# Side-chain substitutions in a nanobody against a phage head-tail adaptor

The target is a putative phage head-tail adaptor of the SPP1 family, or possibly one domain of it. The binder is a 122-residue nanobody.

Target sequence: MKKIGGNIDAVLQTRDGFTRNEIGEKIINWKDTAYLKGYIDYSTGESQYTNYDRKLQESTHVFTCDYCKDADIEAENARLIVKGKRYDVILIDNPMELNYQLEIFLKYSGVQRNGK

Starting nanobody: EVQLVESGGGLVQPGGSLRLSCAASGFTFSSFFMGWFRQAPGQEREFVALITRAGSQKDYEDSAKGRFTISRDNAKNTVYLQMNSLKPEDTGVYFCAASRFPGPPGDEEDYWGQGTQVTVSS

Folding the sequences together gives this model.
Amino acid sequence: MKKIGGNIDAVLQTRDGFTRNEIGEKIINWKDTAYLKGYIDYSTGESQYTNYDRKLQESTHVFTCDYCKDADIEAENARLIVKGKRYDVILIDNPMELNYQLEIFLKYSGVQRNGK
Amino acid sequence: EVQLVESGGGLVQPGGSLRLSCAASGFTFSSFFMGWFRQAPGQEREFVALITRAGSQKDYEDSAKGRFTISRDNAKNTVYLQMNSLKPEDTGVYFCAASRFPGPPGDEEDYWGQGTQVTVSS
Repeated sequence: MKKIGGNIDAVLQTRDGFTRNEIGEKIINWKDTAYLKGYIDYSTGESQYTNYDRKLQESTHVFTCDYCKDADIEAENARLIVKGKRYDVILIDNPMELNYQLEIFLKYSGVQRNGK
Repeated sequence: EVQLVESGGGLVQPGGSLRLSCAASGFTFSSFFMGWFRQAPGQEREFVALITRAGSQKDYEDSAKGRFTISRDNAKNTVYLQMNSLKPEDTGVYFCAASRFPGPPGDEEDYWGQGTQVTVSS
């Protein structure tokens, strides 16, 4: 199986409950679900898979990596951490469902704040 | 029909510089990773540099780091390789390559140019 490789490490995280802070606000707990290596780039808004066009318009970045079963999940409640920057996961795509690589479409959401 | 046409090669003394260009046509340029490879006589084709679709990330083989810079202009369908501090071991035919989903450095690419000769000789 052909591998993409890459020079950028990323951590895919998913929601794992919450805790409350000193003023009663819910703080989402996140767990590491997959460790990925690949390439991150600005989204061009182009896709060969037309049924994803609306979601692609929301994305700011795309992370391209080798297929990882633990990362082949629904995007709900998922984020990607790259070099301390936080990205909301818009879509995790397995092109043509061949299990060769993943394209993870992202919306940049900033850096860590408020506790964690 | 897909075409990748390299230019800018030539003979240069050690320590010199060259800028290679690769003009692309026949495909959606901005949807492809672009790369440069080189091949010396009797050697396998070697990975030199890679740039992502929008150009925000670049990757280099170890000996090129700090000396070579890959860049792209998606409006002109062109990828470049600025080569500085050239050494005799940089001598070879340099190929432009395009890949929709590139593999590890040195793996197969979707499209290849015909190459341009770079010779570094004292």

The site spans the target strand from G38 to Y42, nearby strand residues including N7, H61 and E103, and loop residues including K2 to G6, E46, Q48 and Y100. Numbering is sequential along each chain and follows no antibody scheme. Every substitution is made in the nanobody, on the current lead. All structures and outcomes are computed predictions, and no binding has been measured.

## The middle of CDR3 and the CDR2 turn

Trial 1 makes G103R in CDR3, where the glycine only grazes target K2 and I4. The substitution leaves the nanobody a stronger predicted binder and is carried forward. The arginine itself just brushes target I4 in this model, so the contacts do not explain the gain.

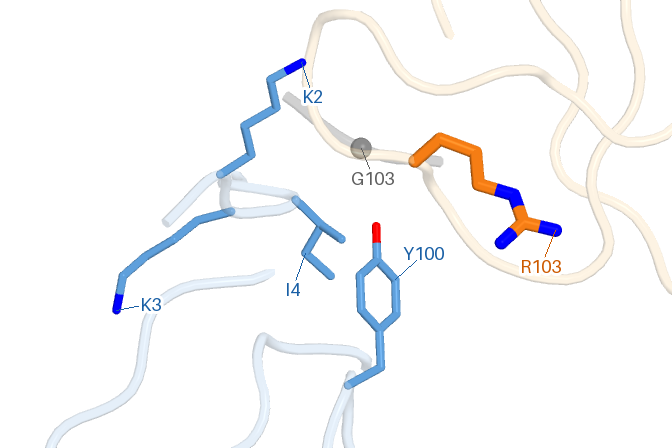
G103R is shown with the old side chain in gray, the new one in orange, and target K2, K3, I4 and Y100 in blue. Only one of the repeated predictions is pictured each time, with dashes for its possible hydrogen bonds; the text goes by what most predictions agree on, which may be fewer bonds.

Trial 2 makes A54L in CDR2, where alanine rests against target Y42 and hydrogen-bonds through its backbone to target D41. Compared with the current lead, predicted binding is judged worse, and alanine stays. Leucine keeps both contacts and adds packing on D41, but binder S30 loses its hydrogen bond to target E46, and binder P104 leaves target K2 and K3. The larger side chain may shift how the whole nanobody sits.

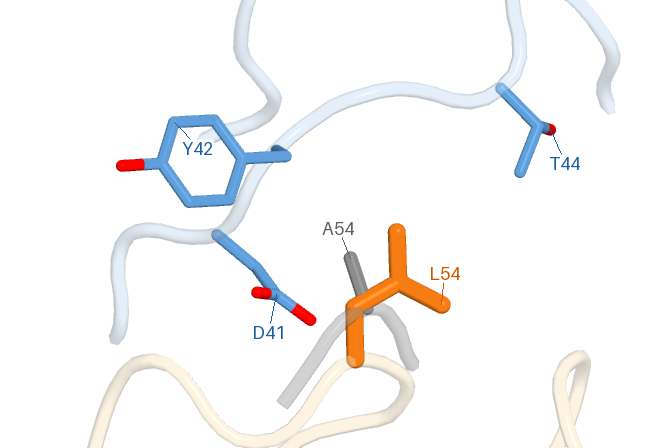
A54L is shown beside target D41, Y42 and T44.

## CDR1 and the arginines facing target E103

Trial 3 makes F33P in CDR1, replacing a ring that lies against target Y39. With F33P, the nanobody appears to bind far less tightly in the model, and the substitution is dropped. No reliable binding pose emerges. Loss of aromatic packing is a likely cause, and proline may also distort the backbone.

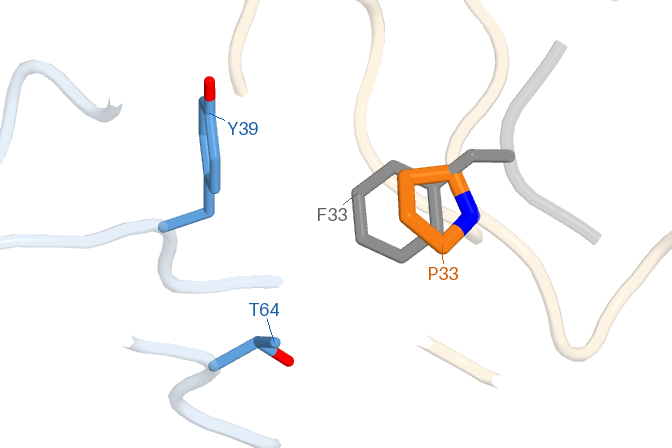
F33P is shown with target Y39 and T64.

Trial 4 combines F33M with R53Y. Binder F33 contacts target Y39, while R53 in CDR2 forms a salt bridge with target E103 and a backbone hydrogen bond with target D41. The variant is predicted to bind much less strongly and is set aside. It cannot be placed on the target with confidence. Both a ring contact and a charge pair are at stake, and this trial cannot separate their effects.

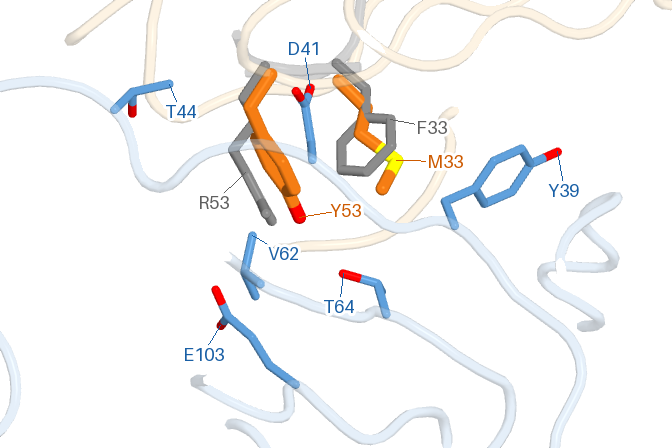
F33M and R53Y are shown with target residues including Y39, D41 and E103.

Trial 5 makes S31R in CDR1, where serine lightly touches target E46. With S31R in place, the nanobody is expected to bind worse, so serine is retained. Arginine reaches target Q48, but binder A54, F101 and P104 lose their packing on target Y42, E103 and K2, respectively. A new contact at the rim seems to come at the expense of the fit elsewhere.

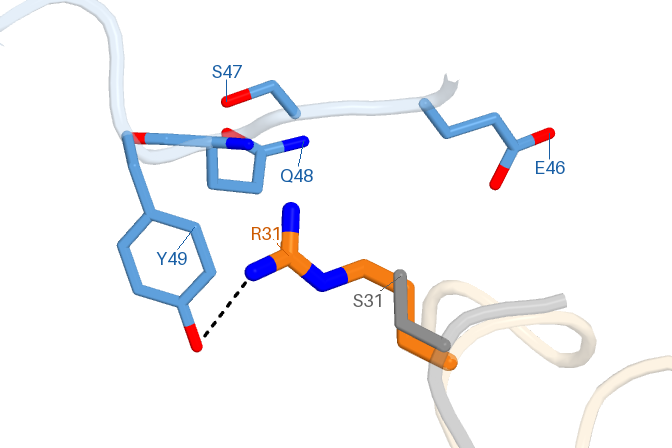
S31R is shown beside target E46, S47, Q48 and Y49.

Trial 6 pairs R53L with R100V in CDR3. Both arginines form salt bridges with target E103; R53 also bonds through its backbone to target D41, and R100 leans on target Q48. The pair leaves the nanobody a far weaker predicted binder and is not kept. The model finds no dependable pose. Removing both positive partners of E103 is a plausible cause, although neither substitution is isolated here.

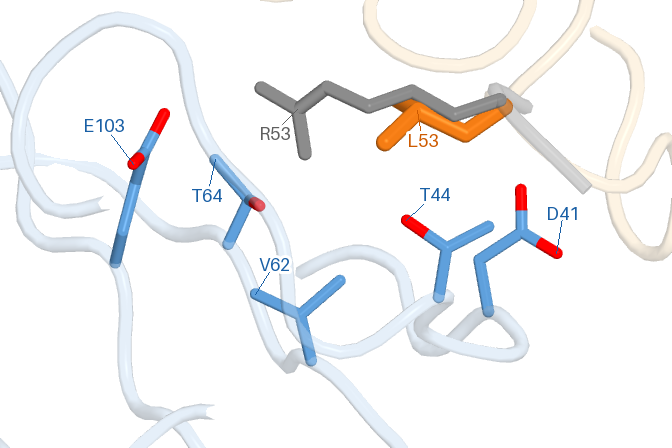
R53L is shown with target D41, T44, V62, T64 and E103.

Trial 7 makes F33S, again replacing the ring next to target Y39. Against the current lead, computed binding is judged far worse, and phenylalanine stays. The pose is unresolved. Serine lacks proline's backbone constraint yet fares similarly, which suggests that the missing ring is the shared problem.

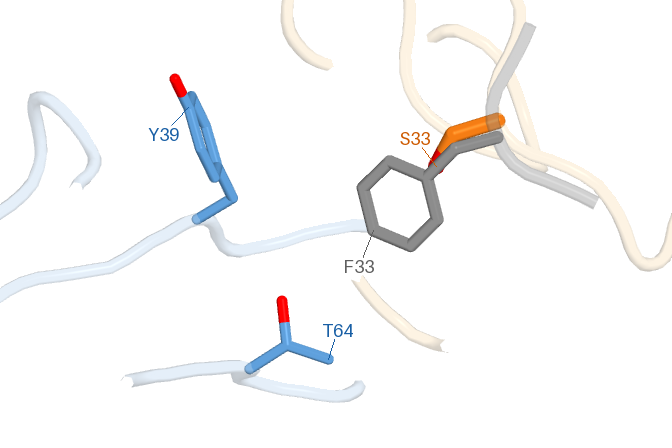
F33S is shown with target Y39 and T64.

## CDR2 beside target N7, and the later part of CDR3

Trial 8 makes Q57N in CDR2. The glutamine hydrogen-bonds to target N7 and the backbone of target I40, and sits against target I8 and Y39. With Q57N, the modelled nanobody appears to bind more tightly and becomes the current lead. Asparagine keeps all these contacts. Binder D59 gains packing on target N7, as does binder P105 on target Y100, while binder S30 loses its bond to target E46 and binder S56 and P104 lose packing on target D41 and K2. The shorter amide may hold the same partners with less flexibility.

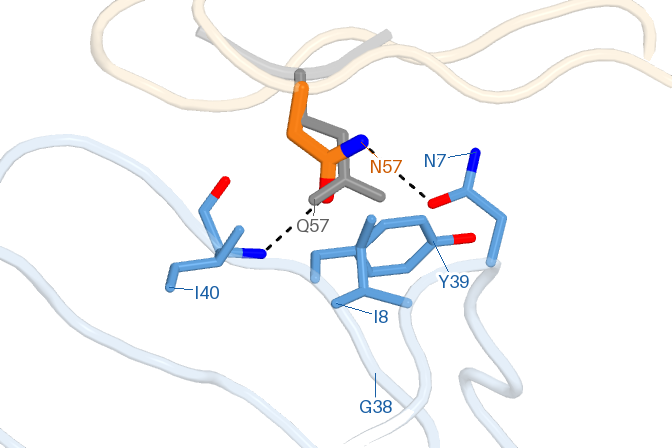
Q57N is shown among target N7, I8, G38, Y39 and I40.

Trial 9 makes P105D in CDR3, where proline rests on target Y100. The variant is predicted to bind about as strongly, and the current lead is unchanged. Aspartate lies against target K2 instead, and binder P104 gains contact with target I4. These exchanges may roughly cancel.

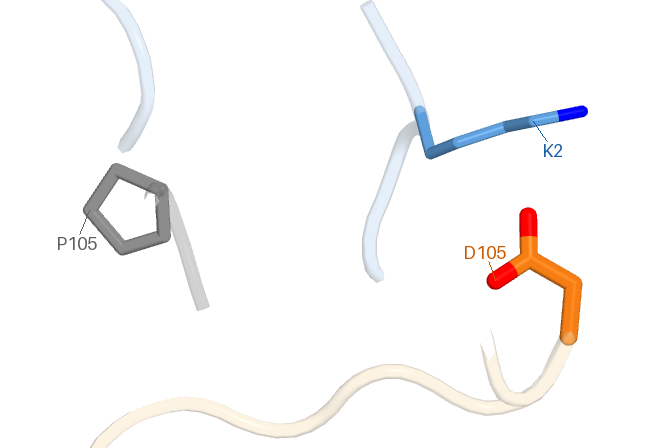
P105D is shown near target K2, with the old binder laid onto the new pose.

Trial 10 makes E109T at a CDR3 position with no persistent target contact. With E109T in place, expected binding is about the same, and the substitution is not adopted. Threonine also finds no steady partner, which probably explains the tolerance. Binder R103 gains hydrogen bonds to target K2 and Q101, without evident benefit.

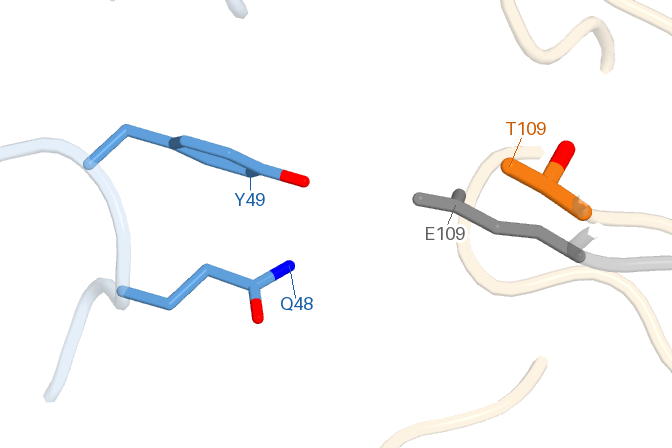
E109T is shown with target Q48 and Y49.

## CDR2 along the target strand from Y39 to Y42

Trial 11 makes T52K, replacing a threonine that nestles against target Y39 and D41 and hydrogen-bonds to the latter. T52K leaves the nanobody a much weaker predicted binder and is rejected. No trustworthy pose remains. Lysine could in principle pair with D41, but it is probably too long for this closely packed position.

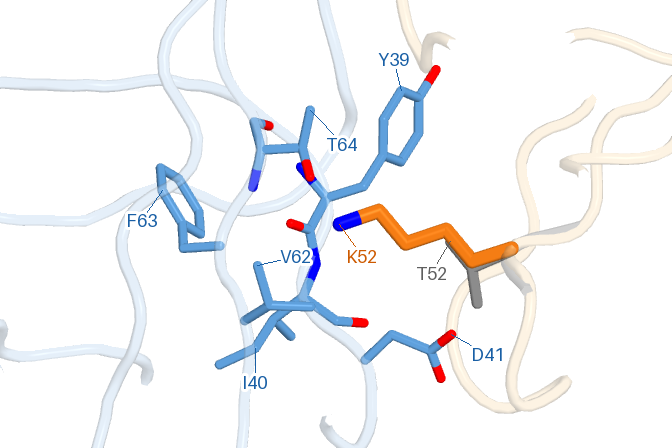
T52K is laid onto the earlier design's pose, near target residues including Y39, D41, V62 and T64.

Trial 12 makes G55R, where glycine only skims target D41. Relative to the current lead, predicted binding is judged worse, and arginine is not kept. It too hardly reaches D41. Binder S56 gains a hydrogen bond to the backbone of target I40, while binder P105 leaves target Y100. The added charge finds no salt bridge, but the contacts offer no clear cause for the decline.

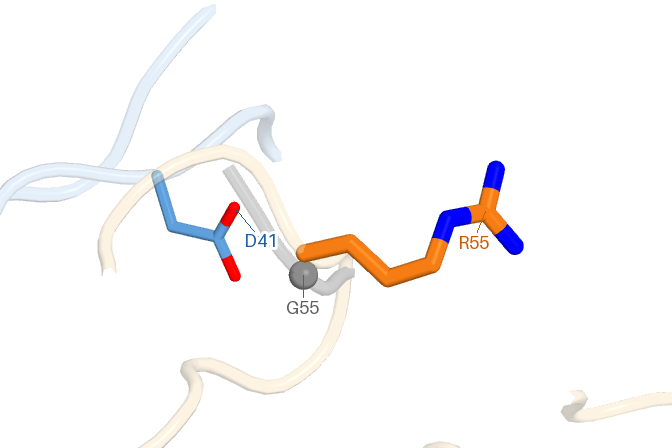
G55R is shown beside target D41.

Trial 13 combines A54G with R103G in CDR3. Binder A54 bonds through its backbone to target D41. In the current lead, R103 now lies along target K2, K3 and I4 and hydrogen-bonds to the backbone of the last two. With both glycines, the modelled nanobody appears to bind far less tightly, and the pair is discarded. Its placement is uncertain. Lost arginine contacts and looser loops could both contribute; trial 1 supports a role for R103, but A54G is never tested alone.

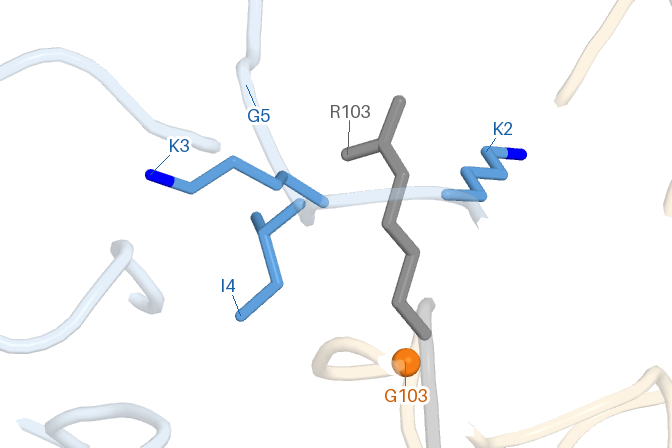
R103G is shown with target K2, K3, I4 and G5.

Trial 14 makes D59K, replacing an aspartate that both packs against and hydrogen-bonds to target N7 and Y39. The variant is predicted to bind far less strongly, so aspartate stays. The model settles on no convincing pose. Lysine is longer, oppositely charged and unable to accept hydrogen bonds through its charged side chain, so it likely breaks this polar network.

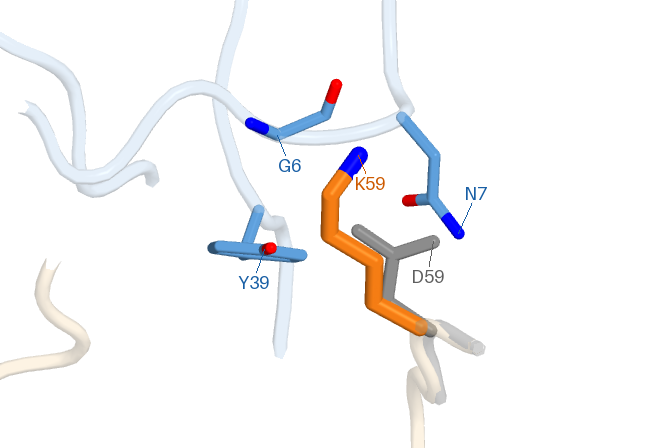
D59K is laid onto the earlier design's pose, beside target G6, N7 and Y39.

Trial 15 combines G55N with S56M. Binder G55 grazes target D41, while S56 bonds to D41 through both backbone and side chain and touches target Y42. With both in place, the nanobody is expected to bind better and becomes the current lead. N55 remains at the fringe of D41. M56 gives up the side-chain bond, keeps the backbone bond and spreads across target I40, D41, Y42 and H61. This broader packing may outweigh the lost hydroxyl, but neither substitution can be credited alone.

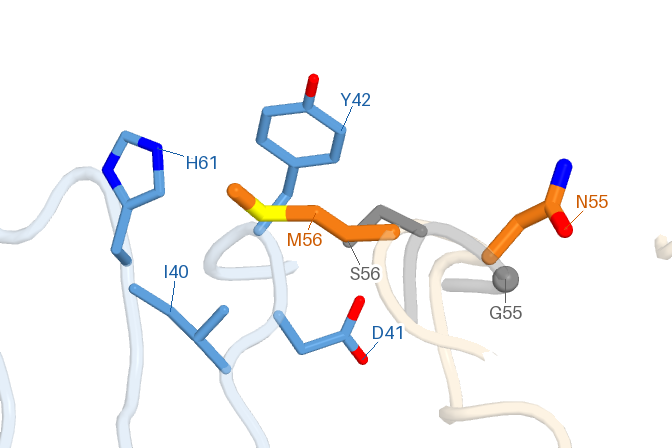
G55N and S56M are shown with target I40, D41, Y42 and H61.

Trial 16 makes R53L alone, replacing the arginine that pairs with target E103 and bonds through its backbone to target D41. R53L leaves the nanobody a weaker predicted binder, and arginine is retained. Leucine preserves the backbone bond but loses the salt bridge. Binder F101 gains contact with target I4, and binder P102 moves from I4 to target P95 and E103. The charge pair probably matters, consistent with trials 4 and 6, although here the pose survives without it.

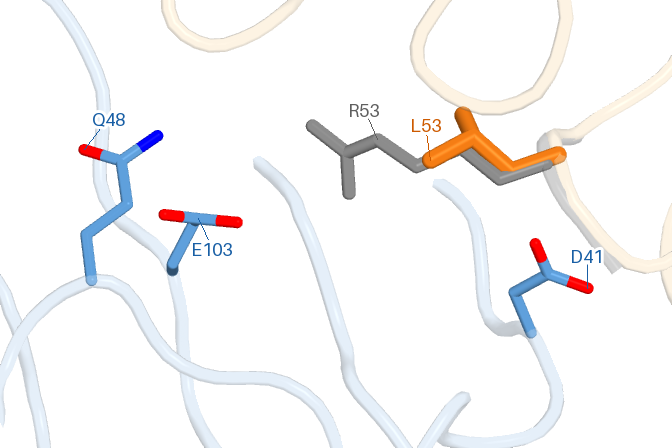
R53L is shown with target D41, Q48 and E103.

## The whole interface

The best design overall carries G55N, S56M, Q57N and G103R. Its predicted binding is far better than that of the start, and its interface is modelled with moderate confidence.

Final nanobody: EVQLVESGGGLVQPGGSLRLSCAASGFTFSSFFMGWFRQAPGQEREFVALITRANMNKDYEDSAKGRFTISRDNAKNTVYLQMNSLKPEDTGVYFCAASRFPRPPGDEEDYWGQGTQVTVSS

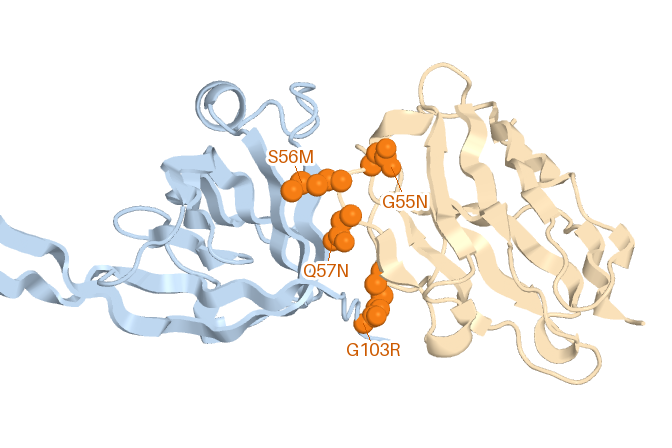
The final complex is shown with the target in pale blue, the binder in pale orange and the side chains that differ from the start as orange spheres.

The predictions favor a CDR2 fitted closely to the target strand: compact T52 and A54 at target D41, positive R53 opposite target E103, and short hydrogen-bonding N57 and D59 at target N7 and Y39. Flexible, hydrophobic M56 over target Y42 and H61 is favored in company with N55. Outside CDR2, they favor aromatic F33 against target Y39 and R103 along target K2 to I4. Binder L50, K58, F101 and P102 also make contacts but are untested, while positions 105 and 109 tolerate the substitutions tried.

The predictions disfavor removing the ring at binder position 33 or the charge at 53, placing lysine at 52 or 59, and introducing leucine at 54 or arginine at 31 or 55.